# A minibinder against a putative bacterial 3-methyladenine DNA glycosylase

A loop tyrosine was the landmark of this site on the target, a putative bacterial 3-methyladenine DNA glycosylase. Around it lay a methionine, other tyrosines and several arginines, offering both nonpolar surface and positive charge. All structures and binding effects described here were computed predictions, and none was measured.

Target sequence: MKLDKTFFARNTLDVAKDLLGKTLVVKIDGKVKRGIIVETEGYMGPDDLACHGRFGKTERSKVLFSGPGTVYVYLIYGMYYMLNFVTEKKDYPSAVLIRAIEPLNEKGSIKDLRKLGSGPGRLTRWLGITKSHNGLSINGDEIFVEDNGLNDFEIVETTRVGVEYAGYFAQKPWRFYIRDNEFVSRK

Starting binder, 69 residues: DEQELADMMMEVDLGPFMVHRIAREARRKVGDDPGKIKAYIHENYKDLTDKQRDAIARYVEYLIEKERQ

This is the structural model for those sequences.
Amino acid sequence: MKLDKTFFARNTLDVAKDLLGKTLVVKIDGKVKRGIIVETEGYMGPDDLACHGRFGKTERSKVLFSGPGTVYVYLIYGMYYMLNFVTEKKDYPSAVLIRAIEPLNEKGSIKDLRKLGSGPGRLTRWLGITKSHNGLSINGDEIFVEDNGLNDFEIVETTRVGVEYAGYFAQKPWRFYIRDNEFVSRK
Amino acid sequence: DEQELADMMMEVDLGPFMVHRIAREARRKVGDDPGKIKAYIHENYKDLTDKQRDAIARYVEYLIEKERQ
């Protein structure tokens, strides 16, 4: 069942956890790729020092304020893209970062498949996600999420990656992953 | 090359704020020579792994090269 914006129009941490086990579907350039979401992070609005929204609405961050179900994509290091889904409500800058997926319908060893989906830059490169997809709606047909009933797993809650500058917020357990899953990028 | 660097940066998965802060400090302290930058990072950020320090040093070299274009 394809998720719509109402799935995203609620507490960011609940969305981040509930996205685990869902299937990310990307239809770009006539190719369809699917991956099971296995690792997410929550970014909790303007008070969260790790969130882009802490600086208010800028040209870079304006999509983050667009309302739940908006795809938010940004370039890091000038080299690769980070995929996020906006949550909660319009003008409240919160989102879930997709950190890792299990590629579906791909051949290869676990090691090979990890190079496709086990990391936020790896998955966007494999899926073909770039800045041109920033601002898309999850209700559209290019980037969306399906619920296929996969929920028989335990969730690990731990600290986010690379947010040491966020002080107190760096200690929040706002990274979530499927326990014992081989495609999680960092345990 | 640029693809190899992207792979290194993806693997170490460091936050960009910290990486850019280290880059600015290294360049301020020892200038833009790649060898001196690499040495500075390895001497002054021993709490990072060798892979992390190498990735940062390669990234700083990349930044310097981009600025010359």

The binder approached that tyrosine, Y77, with helices 1, 2 and 4 and the loop between the first two. Each variant was built on the best design so far, the baseline, and compared with it.

## 1. V12M and P16D

Binder V12, ending helix 1, made a backbone hydrogen bond to target R186, while P16, starting helix 2, rested on target I76 and Y77. The pair of replacements scored below the baseline and was dropped. M12 kept the hydrogen bond, and D16 kept its neighbors while adding a salt bridge to target R60 and a backbone hydrogen bond to Y77. Losing proline's rigidity may have outweighed these gains, but neither replacement was tested alone.

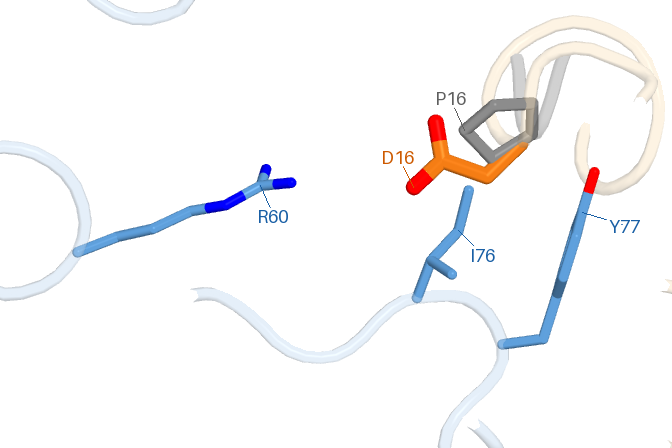
P16D beside target R60, I76 and Y77, with the old side chain gray, the new one orange and target residues blue. These views use one predicted model apiece and draw its polar contacts as dashes; the text counts only contacts that most of the models share.

## 2. A6V and M18L

In helix 1, binder A6 lay against target M79; M18, in helix 2, had no lasting target contact. Together the replacements were predicted to be advantageous, and both entered the baseline. V6 stayed on M79, binder M9 now reached it too, and L18 grazed target E164. Fuller nonpolar packing around M79 was a plausible reason, though leucine could also have steadied helix 2.

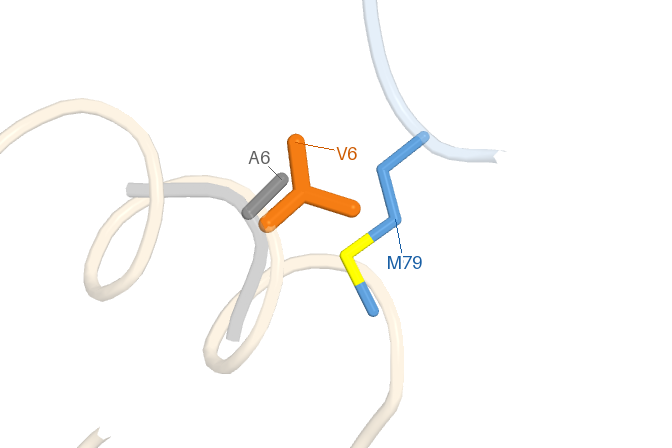
A6V beside target M79.

## 3. Y59F

Binder Y59, in helix 4, leaned on target Y77 and M79. Removing its hydroxyl was predicted to be damaging, so tyrosine stayed. F59 touched the same two residues, leaving no lost contact to explain the result.

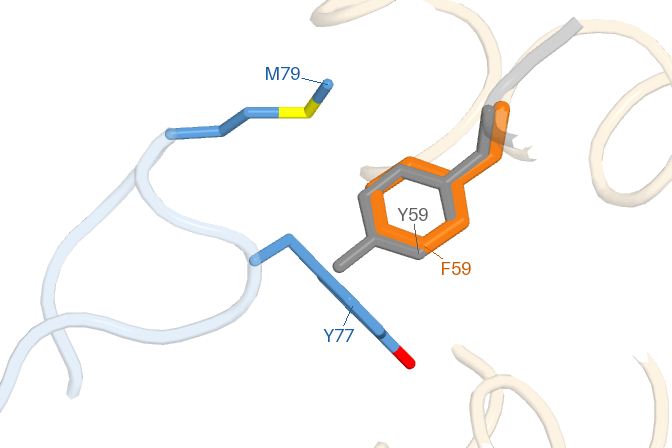
Y59F with target Y77 and M79.

## 4. M10I

From helix 1, binder M10 fitted against target Y80, G121, R122 and R125. The isoleucine variant scored above the baseline and replaced it. Its partners were unchanged, so the gain may have come from shape: a compact, branched side chain has less freedom to lose on binding than methionine.

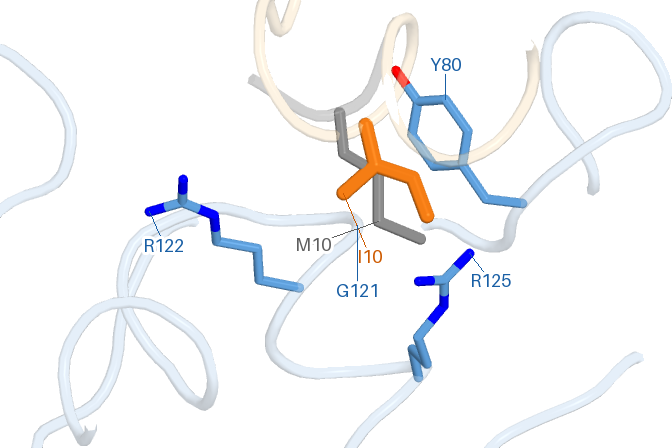
M10I among target Y80, G121, R122 and R125.

## 5. Y62L

Binder Y62, in helix 4, was among the residues surrounding target M79. With leucine there, the variant scored far below the baseline and was discarded. No reliable bound arrangement emerged. Aromatic rings pack well against methionine sulfur, and the shorter leucine probably could not cover the same surface.

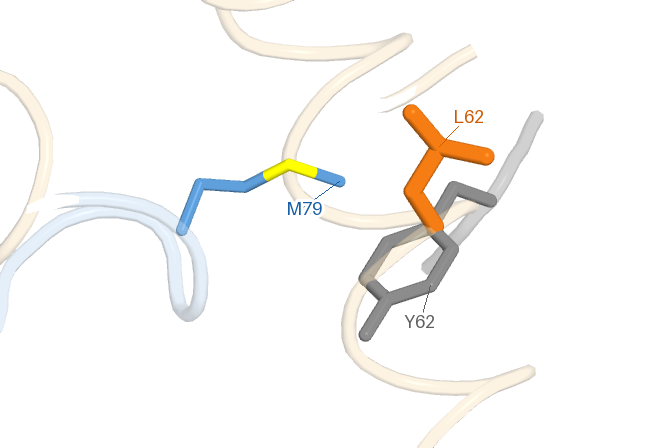
Y62L next to target M79.

## 6. I10M and F17Y

Binder I10 contacted target Y80, G121, R122 and R125, and F17, in helix 2, lay on target Y165. This combination scored below the baseline and was not kept. Both new residues retained those partners, but binder D13 lost a salt bridge it had acquired with target R186. Given variant 4, the return to methionine was the likelier cause.

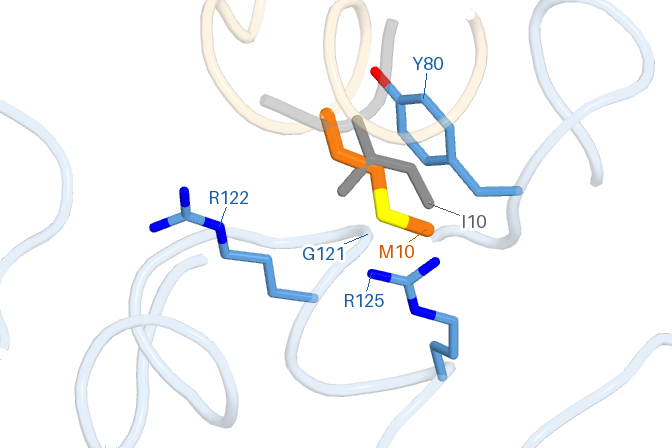
I10M with target Y80, G121, R122 and R125.

## 7. P16L

Binder P16 sat against target I76 and Y77. Leucine was predicted to be severely damaging, and proline remained. The variant could not be placed on the target with confidence. With both a charged and a nonpolar substitute now appearing in poorer variants, proline's compact ring and constrained backbone seemed important at this helix start.

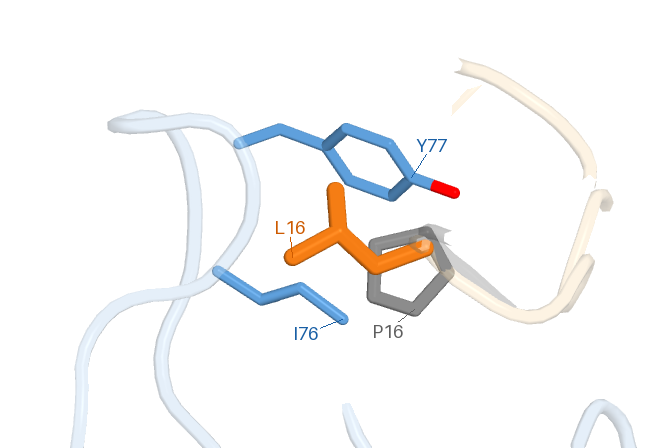
P16L near target I76 and Y77, with the variant laid onto the earlier design's pose.

## 8. R21M

Binder R21, in helix 2, had no persistent partner on the target. The methionine variant fell far below the baseline and was set aside. Its bound position was uncertain, which the interface contacts did not explain; the arginine may have supported the binder's own fold or charge balance.

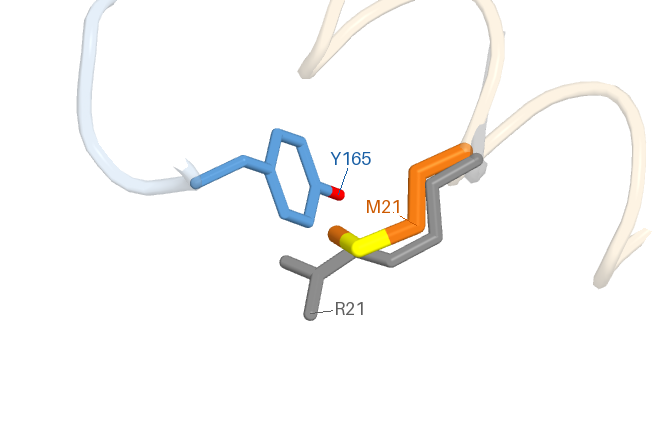
R21M and target Y165, with the variant superimposed on the earlier design's pose.

## 9. L5F

Near the start of helix 1, binder L5 touched target M79. Phenylalanine was predicted to be strongly damaging and was not adopted. No dependable complex was modelled. Although a ring can suit methionine, this one may have been too bulky for a spot already shared with binder V6, M9, Y59 and Y62.

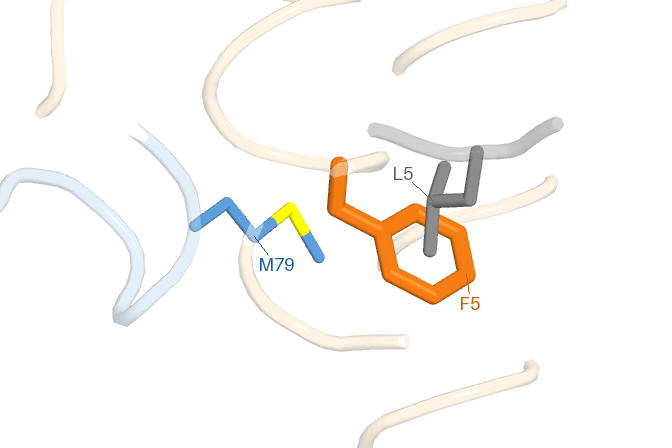
L5F near target M79, with the variant overlaid on the earlier design's pose.

## 10. Q52E

Binder Q52, in helix 4, only brushed target R186. Glutamate was predicted to be advantageous and was carried forward. E52 formed no stable target contact, so no direct bond accounted for the gain. Longer-range attraction to the arginine-rich site was one possibility.

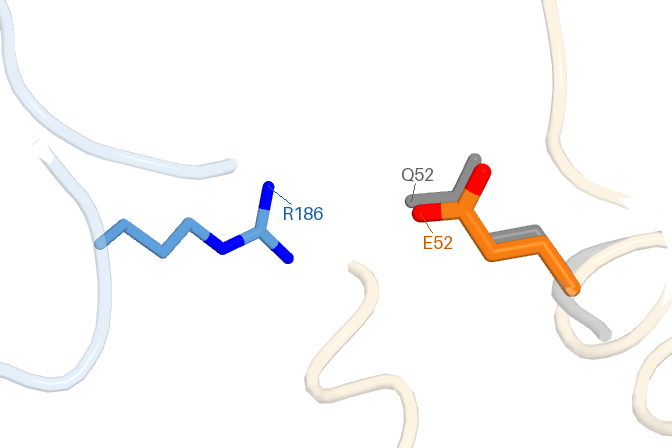
Q52E and target R186.

## 11. D13E

In the loop, binder D13 formed salt bridges with target R99 and R186, touched P120 and made a backbone hydrogen bond to R186. Lengthening it by one methylene gave a variant that scored far below the baseline, so aspartate stayed. E13 lost the R186 salt bridge while keeping the other contacts. The shorter side chain apparently positioned its carboxylate to serve both arginines.

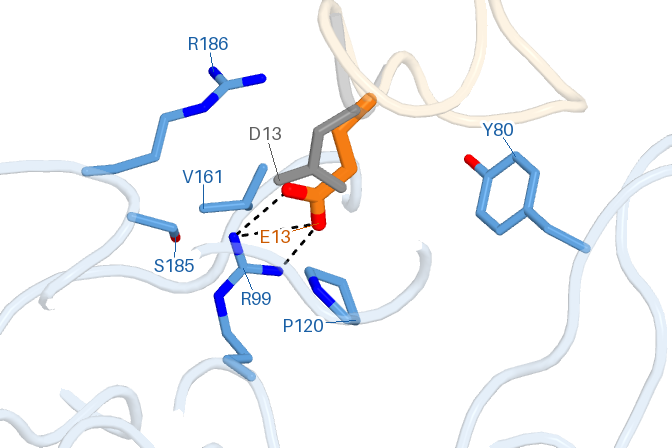
D13E amid target Y80, R99, P120, V161, S185 and R186.

## 12. F17Y and R58A

Binder F17 rested on target Y165, whereas R58, in helix 4, made no regular target contact. The two replacements together were predicted to be tolerated, with no clear gain, and the baseline stood. Y17 still met Y165 and A58 had no partner. Either both were neutral or their effects cancelled.

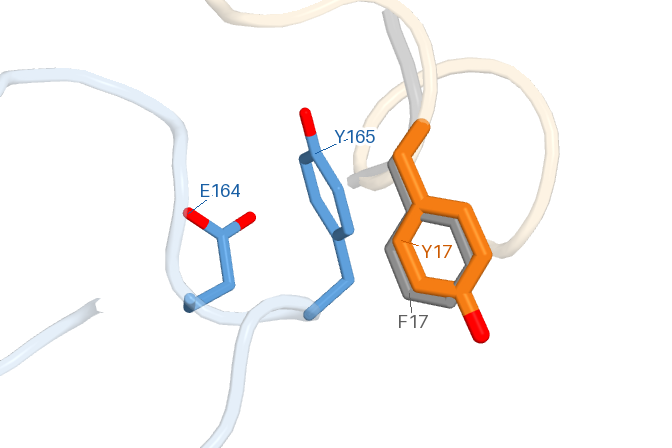
F17Y beside target E164 and Y165.

## 13. I10E

Binder I10 was nestled against target Y80, G121, R122 and R125. Glutamate was predicted to be highly damaging and was rejected. E10 formed a salt bridge with R125, and binder M9 gained a backbone hydrogen bond to Y80. However, binder D13 lost its salt bridge to R186, and P16 slipped off target I76. Despite the nearby arginines, this position seemed to need nonpolar packing, and the charge probably shifted the binder.

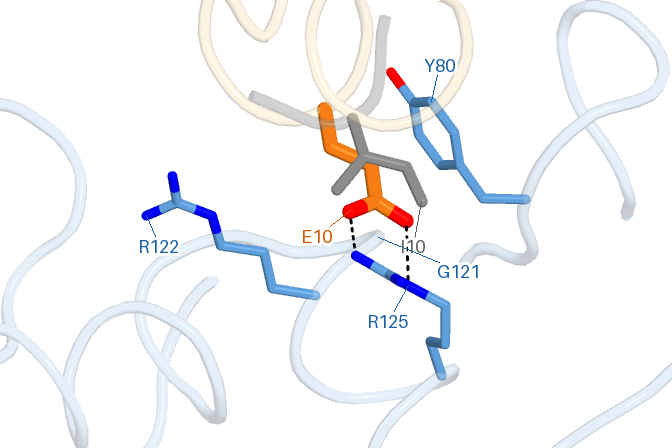
I10E against target Y80, G121, R122 and R125.

## 14. L14N

Binder L14, in the loop, made a backbone hydrogen bond to target Y77. The asparagine variant scored far below the baseline and went no further. It yielded no trustworthy binding geometry. Asparagine could in principle make the same backbone bond, so leucine's nonpolar side chain may have been holding the loop in shape.

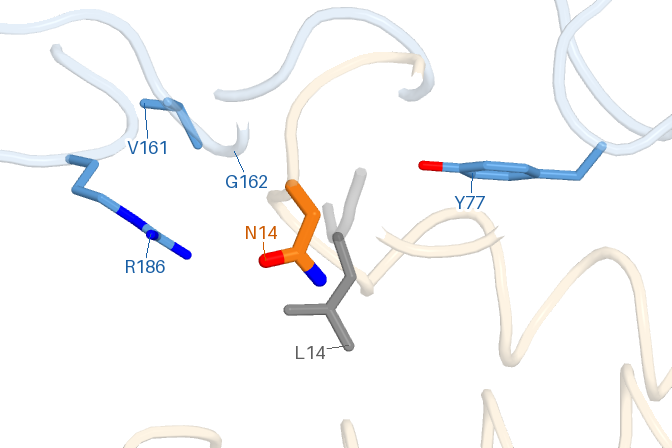
L14N with target Y77, V161, G162 and R186.

## 15. F17Y

The binder's F17, lying on target Y165, was now replaced alone. The variant scored about level with the baseline, which was retained. Y17 preserved the contact, suggesting that the ring did the work and the hydroxyl added little. This also supported I10M as the source of the loss in variant 6.

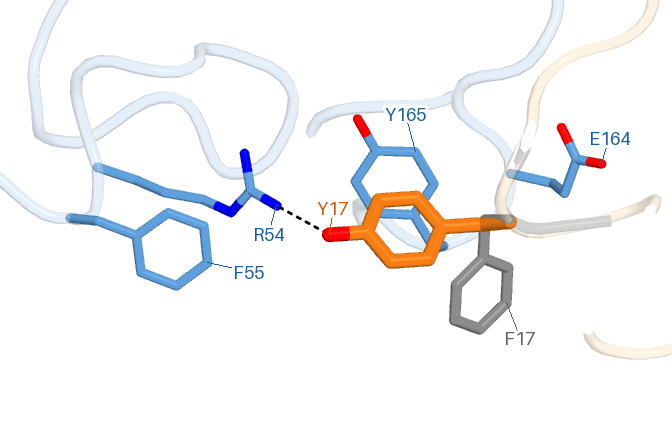
F17Y with target R54, F55, E164 and Y165.

## 16. R58A

Binder R58, which lacked a consistent target partner, was also replaced alone. Alanine was predicted to be tolerated but no better, and arginine was kept. A58 likewise made no lasting contact. Variant 12 was thus best read as two neutral replacements.

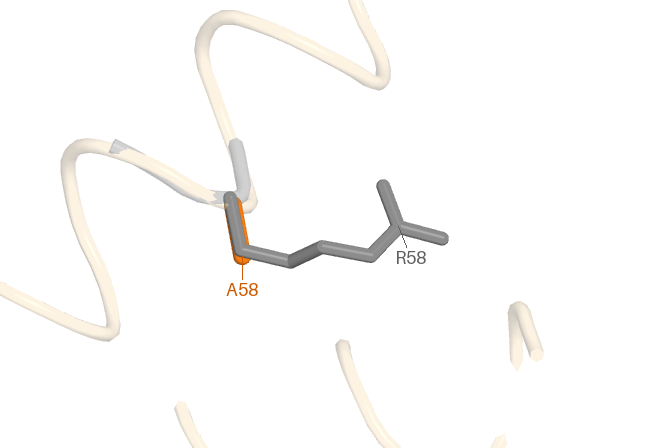
R58A, with no target residue close enough to be drawn.

## The resulting design

The best design was variant 10, carrying A6V, M10I, M18L and Q52E. It scored far above the starting binder, and its interface was predicted with confidence.

Final sequence: DEQELVDMMIEVDLGPFLVHRIAREARRKVGDDPGKIKAYIHENYKDLTDKERDAIARYVEYLIEKERQ

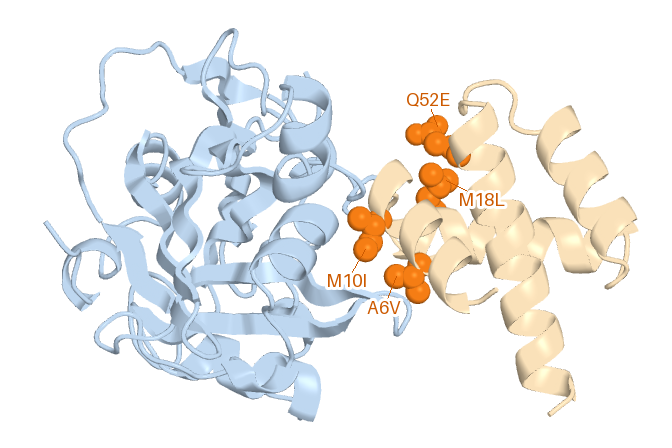
The whole final complex, with the target pale blue, the binder pale orange and side chains that differ from the start shown as orange spheres.

## What the predictions favored

Target Y77 was the hub, receiving backbone hydrogen bonds from binder L14 and G15 and packing from M9, P16, V19, H20 and Y59. Here the predictions favored leucine at 14, proline at 16 and tyrosine at 59. Around target M79 they favored a close-fitting nonpolar collar, with leucine at 5, tyrosine at 62 and possibly valine at 6, which was tested only alongside L18.

On the arginine-rich side, the models preferred isoleucine at binder position 10 and the short aspartate at 13, bridging target R99 and R186. Binder D7 paired with target R125 but was never varied. Glutamate at 52 helped without a steady contact. Either phenylalanine or tyrosine served at 17 against target Y165, and position 58 accepted alanine.

The predictions argued against extra bulk at binder position 5, negative charge at 10, a longer acid at 13, a polar residue at 14 and loss of the ring at 62. They also favored keeping R21 despite its lack of a steady partner. New salt bridges were no guarantee of better predicted binding: those at positions 10 and 16 both appeared in variants that scored below their baselines.